Researcher: How does a binder cover exposed hydrophobic side chains while also satisfying the charged and polar groups among them? That is the problem at this largely helical site on a bacterial DUF5069 domain-containing protein.

The target sequence is: MKIEGLRSPQKKVGGLYHFGRMIDKIRLFYDDKLPKEYLSFRGLSAGLDGHLCGFLEINYDQLEERVKAGGTDKEILEWCYVDGHRPNKVQVRIWNGFVSKMGWRDLFLKFVNNIKKQAGIEDRDDIVTLFDLIGLDEGD

The starting design, a 92-residue minibinder, is: DEKEYGRSIRFEFEIKKILRRPNKEEKIDKLLELLREVVQEYDDEESAEYIIIFFEIIYDYDIENYDDFIERLFDDYADNDEVNKVLLRMFL

Modelled complex:
């Protein structure tokens, strides 16, 4: 389902995958435009939002309050760096490598395969990762 | 809401009680047993909330066993479309 104002996790902000999408979900939530399927799973520790907040050493609830105050992606990211951790270029590369490959040769492979079987697309060799599944689910 | 709050607190205590057990395989077996009861007893949307609680508590309090738990969960629920839909939502 395509959602206006929701970026793919592959769109970068400050070089980071997923950050823009995490902020989009917060903005859409407080505008009452985020679909119900997305509502309960925002900021979960085990989810992508939680992993990114852990990497940046920030608290998701505090990030929500910062986003509600407005500003650009760059301004919000700078707040994250001041309040938490500013990654160097190697750390950005490691984060992007990790998050973009979830589902490939790791324990999430079984989950990706379960979803592909359910959808009747077991023969799609281009659908490998969680990022690929998100793109397919949202009509990218 | 108070009713759902009370059930959620009780459920969290049951998970944490299981996590205090010293044997890894026994912990995972008991967690999966508890999850099976939830999935059988509640509708899909209620089950989703309890599945979230499982992932969050195990991830936060017993990260060493998290991977083994989710691997077995993926095996046990490979053909369960409703549980798999909930699991996908965690990454959206």
């Amino acid at each position: 389902m395509k959602i206006e104002g929701l970026r793919s996790p592959q769109k970068k902000v400050g070089g980071l995958y997923h950050f823009g999408r995490m902020i989009d979900k917060i903005r859409l939530f407080y505008d009452d435009k985020l679909p119900k399927e997305y509502l309960s799973f925002r900021g979960l520790s085990a989810g992508l939002d939680g992993h990114l907040c852990g990497f940046l050493e920030i608290n998701y609830d505090q990030l929500e309050e910062r986003v509600k105050a407005g500003g650009t992606d760059k301004e919000i990211l700078e707040w994250c760096y001041v309040d938490g951790h500013r990654p160097n270029k190697v750390q950005v590369r490691i984060w992007n490598g990790f998050v973009s490959k979830m589902g490939w040769r790791d324990l999430f492979l079984k989950f990706v395969n379960n979803i592909k079987k359910q959808a009747g697309i077991e023969d799609r060799d281009d659908i490998v990762t969680l990022f690929d599944l998100i793109g397919l689910d949202e009509g990218d | 809401d108070e009713k759902e709050y009370g059930r959620s607190i009780r459920f969290e205590f049951e998970i944490k009680k299981i996590l205090r057990r010293p044997n890894k395989e026994e912990k995972i077996d008991k967690l999966l047993e508890l999850l099976r009861e939830v999935v059988q007893e509640y509708d899909d949307e209620e089950s989703a909330e309890y599945i979230i609680i499982f992932f969050e508590i195990i991830y936060d309090y017993d990260i060493e066993n998290y991977d083994d738990f989710i691997e077995r969960l993926f095996d046990d629920y490979a053909d369960n479309d409703e549980v798999n839909k909930v699991l996908l939502r965690m990454f959206l």

Modeller: The structures and every effect on binding here come from a model's assessment of predicted interfaces, not from measurement. Each variant edits the binder and is compared with the baseline, the best design so far.

Researcher: What happens with E56S and Y66L?

Modeller: E56, in helix 3, lies against target L44 and S45 and hydrogen-bonds to the backbone of S45 and A46. The binder's Y66, in helix 4, grazes target A46. This variant is predicted to bind more weakly. Serine only brushes target L44, and leucine has no stable contact. Either edit could be responsible.

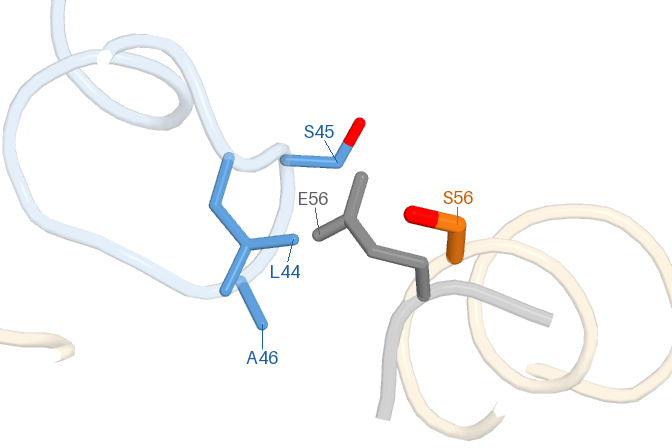
E56S beside target L44, S45 and A46, with the old side chain gray, the new one orange and target residues blue. These views use one predicted model apiece and draw its polar contacts as dashes; the discussion ignores those that don't recur across predictions.

Researcher: And D76E with R89K?

Modeller: D76, in helix 4, has no lasting contact. R89, in helix 5, touches target F41 and hydrogen-bonds to target E37's backbone. The prediction is essentially unchanged. Glutamate stays unengaged, while lysine touches both partners without the hydrogen bond, suggesting that bond is dispensable.

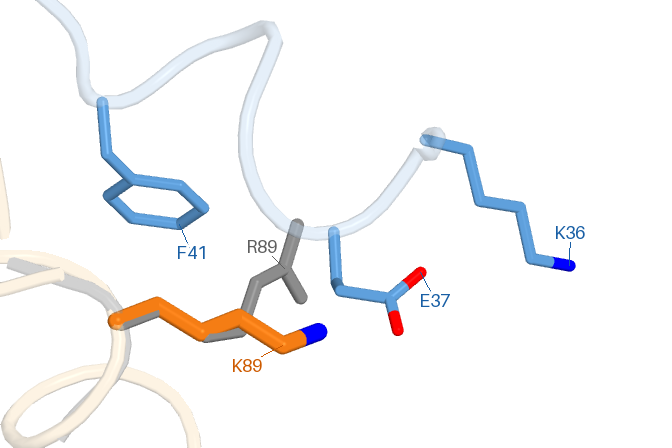
R89K with target K36, E37 and F41.

Researcher: How about D60S and L87P?

Modeller: D60, in helix 3, hydrogen-bonds to target S45, and L87, in helix 5, rests on target F111. The pair comes out behind in the prediction. Serine loses the bond, while proline touches target F108 and F111. Proline lacks a backbone NH and may strain the helix, though the missing bond could also matter.

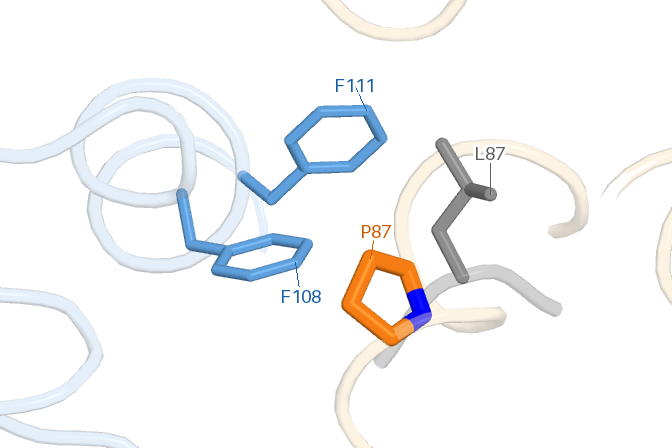
L87P near target F108 and F111, with the old binder overlaid on the new pose.

Researcher: What do A78S and N84A do?

Modeller: A78, in the loop before helix 5, skims target N114, and N84, within that helix, meets target I115. The predicted loss is large. Alanine keeps that I115 contact, and serine touches target N114 and makes a backbone hydrogen bond to target Q118. However, salt bridges from binder E71 and D79 to target K110 and K117 vanish, perhaps because the loop settles differently.

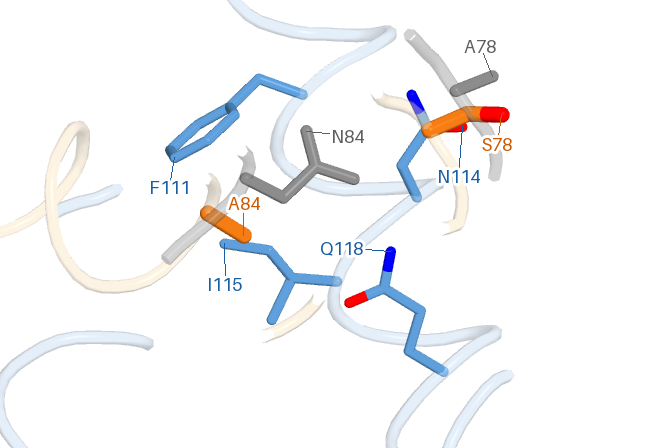
N84A and A78S among target F111, N114, I115 and Q118.

Researcher: What about E56R with D75N?

Modeller: E56 bonds to the target backbone at S45 and A46, while D75, in helix 4, forms a salt bridge with target K110. Predicted binding stays about level. Arginine retains only target L44, and both the D75 and E71 bridges from the binder disappear. These polar links seem less essential than they look.

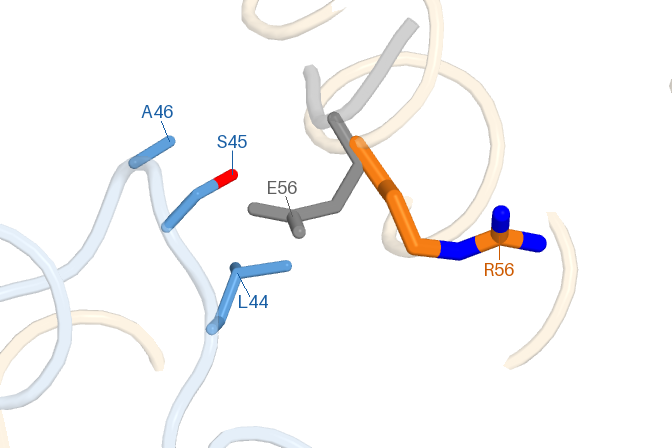
E56R with target L44, S45 and A46.

Researcher: And E56A with E71Q?

Modeller: E56 holds that same target loop, and E71, in helix 4, pairs with target K110. There is no clear predicted change. Alanine just brushes target S45, while glutamine touches target L107 and hydrogen-bonds to its backbone, possibly offsetting what is lost.

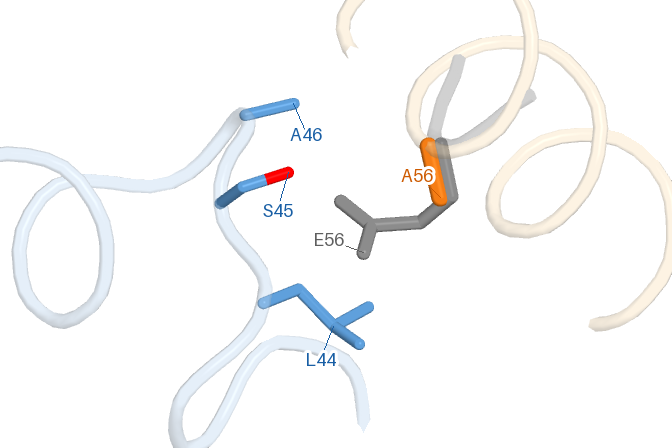
E56A with target L44, S45 and A46.

Researcher: How do D81T and N84L fare?

Modeller: These helix 5 residues touch target Q118 and I115, respectively. The variant roughly ties the baseline in the prediction. Threonine hydrogen-bonds to target Q118, and leucine spreads across target F111, N114 and I115. Losses elsewhere, including binder D79's salt bridge, may cancel those additions.

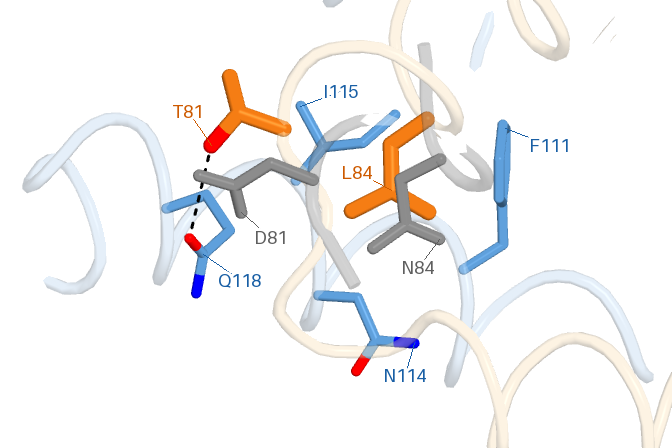
N84L and D81T among target F111, N114, I115 and Q118.

Researcher: What follows from E56L and A78L?

Modeller: E56 hydrogen-bonds to target S45 and A46, whereas A78 scarcely reaches target N114. This variant is predicted to bind much more weakly. L56 stays against the target loop without hydrogen bonds. Binder L78 engages target K110, F111 and N114, but helix 4 loses contacts with target L107, F108 and K110. Bulk at position 78 may displace that helix.

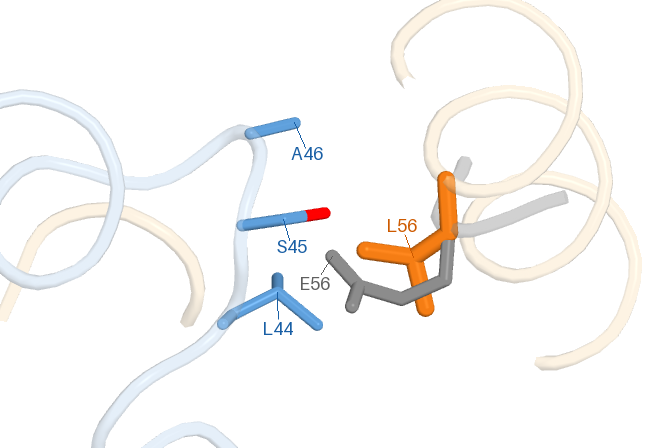
E56L with target L44, S45 and A46.

Researcher: And E71D with L88S?

Modeller: E71 bridges to target K110, and L88, in helix 5, nestles against target F111 and L133. The result is a predicted loss. Aspartate keeps the bridge, but serine leaves both hydrophobic partners and only grazes target I115. Uncovering that nonpolar patch is the likelier cause.

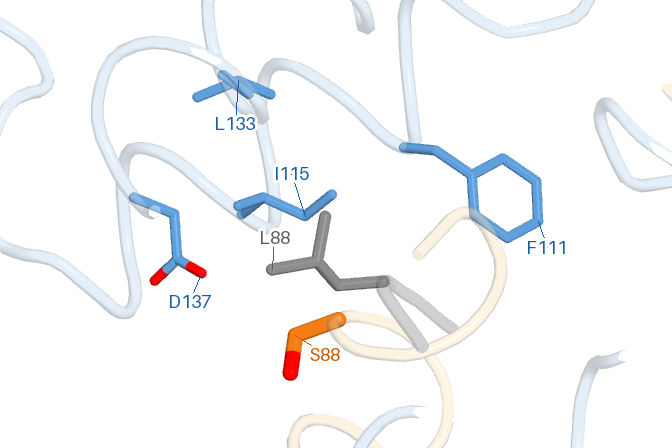
L88S with target F111, I115, L133 and D137.

Researcher: What about Y59N and D81Q?

Modeller: Y59, in helix 3, covers target S45, A46 and H51, hydrogen-bonding to the histidine. D81 touches target Q118. Predicted binding weakens. Glutamine keeps its partner, but asparagine abandons target H51, touching L44 and bonding to S45 instead, and binder E56 rearranges. The new hydrogen bonds probably fail to replace the ring's broad contact.

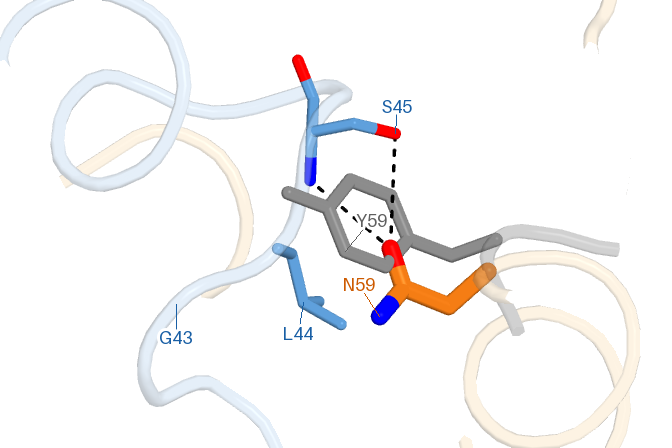
Y59N near target G43, L44 and S45, with the old binder overlaid on the new pose.

Researcher: What happens with V86T and L88Y?

Modeller: In helix 5, V86 touches target F41, and L88 touches target F111 and L133. This variant is predicted to bind more tightly, so both edits enter the baseline. Threonine keeps valine's contact. Tyrosine extends to target L130, I134 and D137, hydrogen-bonding to D137 and the L133 backbone. A ring tipped with a hydroxyl plausibly suits this greasy patch with its polar edge, although the edits aren't separated. Meanwhile, binder E71 loses its salt bridge.

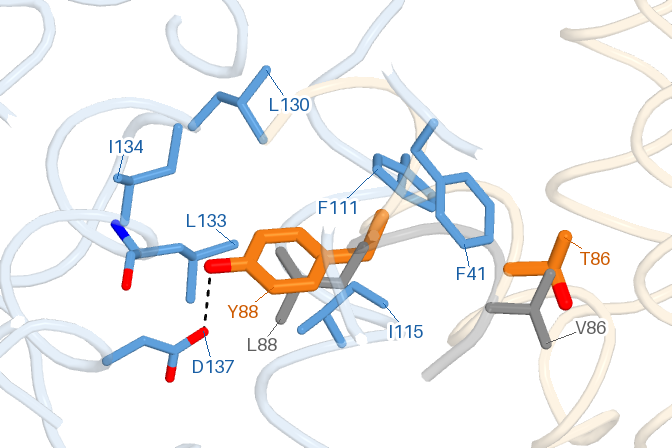
L88Y and V86T with target residues including F41, F111, L133 and D137.

Researcher: From that baseline, how about D67N and E71Q?

Modeller: Both helix 4 residues now lean on target L107. The variant falls behind in the prediction. Asparagine keeps that contact and glutamine bonds to the same residue's backbone, so contacts explain little. Removing both negative charges near target K110 may reduce electrostatic attraction.

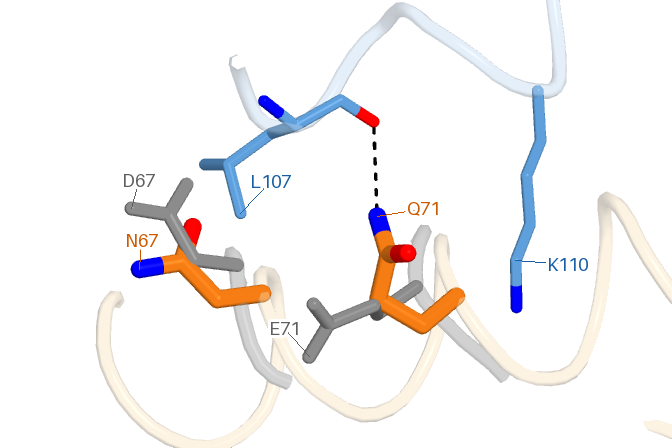
E71Q and D67N beside target L107 and K110.

Researcher: And Y66V with A78L?

Modeller: Y66 lightly touches target A46, as A78 does target N114. The predicted loss is large. Valine makes no stable contact. Leucine again presses against target K110, F111 and N114, while binder I70 leaves target F108 and binder F74 loses its bond to target N114. Crowding fits both A78L variants, though neither isolates it.

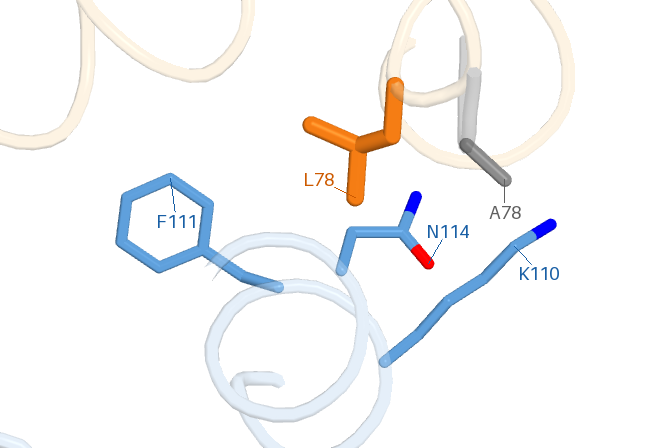
A78L with target K110, F111 and N114.

Researcher: What do A78N and T86Y give?

Modeller: A78 skims target N114, and T86 rests on target F41. Together the edits are predicted to weaken binding. Asparagine adds no firm contact, tyrosine hardly reaches target F41, and binder Y88 slips off target L130. Either larger side chain might disturb the fit.

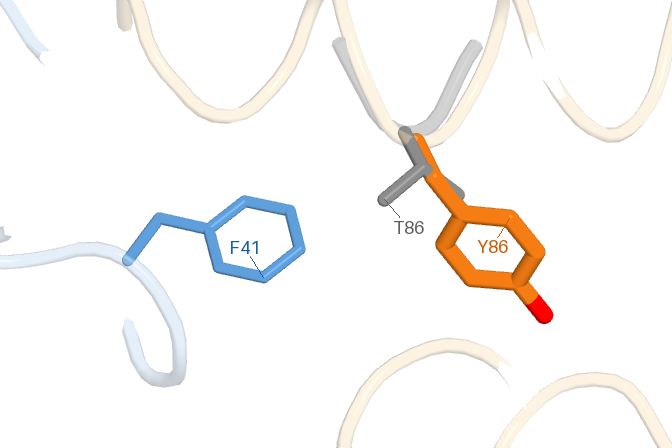
T86Y beside target F41.

Researcher: How about D75S and Y88Q?

Modeller: D75 pairs with target K110, and Y88 spans the patch between target F111 and D137. This variant comes out far behind in the prediction. Serine disengages, glutamine touches only target I115, and the binder's pose shifts. Since the D75N variant tolerates losing the bridge, removal of the tyrosine is probably the main cause.

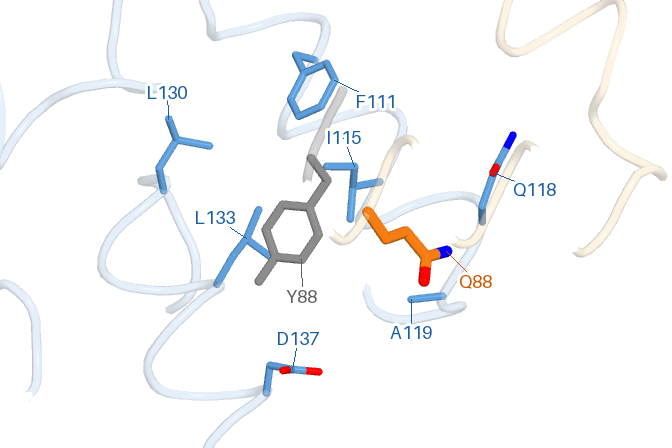
Y88Q with target residues including F111, I115, L133 and D137.

Researcher: And D79Q with L92W?

Modeller: Loop residue D79 forms a salt bridge with target K117. The binder's terminal L92 touches target Y38 and bonds through its backbone to target R21 and K25. The prediction hardly moves. The bridge goes, while tryptophan adds target E37 and preserves the terminal bonds, which presumably need no particular side chain.

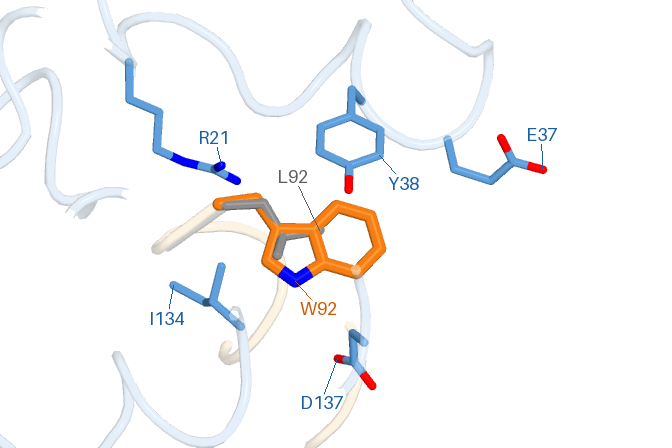
L92W with target R21, E37, Y38, I134 and D137.

Researcher: What about I70L and E71D?

Modeller: In helix 4, I70 sits against target L107 and F108, and E71 touches target L107. The pair comes out ahead in the prediction and joins the baseline. Those contacts persist, and aspartate restores the salt bridge to target K110. The shorter acid may place its charge better, or leucine may fit more comfortably, but neither can take sole credit.

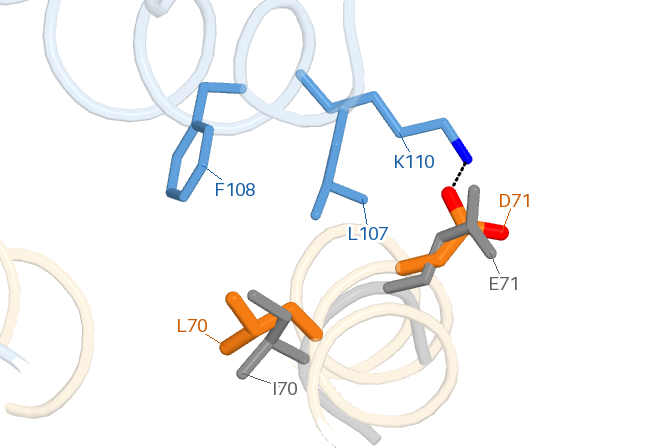
I70L and E71D beside target L107, F108 and K110.

Researcher: And E46L with F91Y?

Modeller: E46, in helix 3, has no persistent contact. F91, in helix 5, nestles among target G47, L48, M102, F108, F111 and L130. Predicted binding is about the same, so the baseline stands. Leucine remains unengaged and tyrosine keeps the same neighbours, suggesting the pocket accepts a hydroxyl without rewarding it.

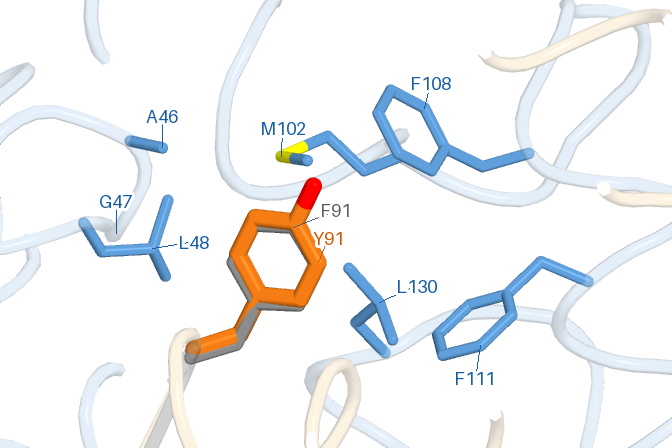
F91Y among target residues including L48, M102, F108, F111 and L130.

Researcher: Which design is best overall?

Modeller: The one carrying I70L, E71D, V86T and L88Y. It is predicted to bind more tightly than the start, with a confidently modelled interface.

Its sequence is: DEKEYGRSIRFEFEIKKILRRPNKEEKIDKLLELLREVVQEYDDEESAEYIIIFFEIIYDYDIENYDDFLDRLFDDYADNDEVNKTLYRMFL

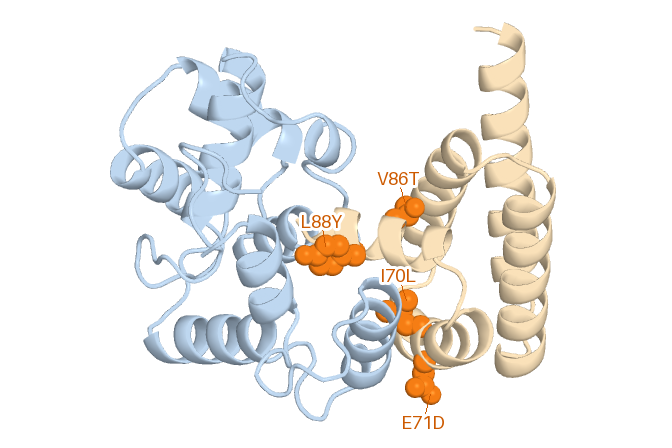
The final complex, with the target pale blue, the binder pale orange and side chains that differ from the start as orange spheres.

Researcher: So what does this target want from a binder?

Modeller: The predictions favor a hydrophobic core around target F108 and F111, supplied by binder L70, F74, L87, Y88 and F91. Position 88 does best with tyrosine, whose ring covers nonpolar surface while its hydroxyl can reach target D137. Position 91 accepts phenylalanine or tyrosine. Binder I52, T86 and M90 cover target F41, and binder Y59 lays its ring against target H51.

Around that core, they favor acidic residues on helix 4 near target K110, with aspartate at 71 alongside leucine at 70. The binder's terminal backbone meets target R21 and K25. Individual polar contacts at binder positions 56, 75, 79 and 89 appear more negotiable.

Because the edits come in pairs, the cautions are inferences. The predictions favor keeping alanine at 78 and tyrosine at 59 and 66, and avoiding proline at 87, a bulky ring at 86, and serine or glutamine at 88. Extra contacts at one position seem to help only when the rest of the interface stays well seated.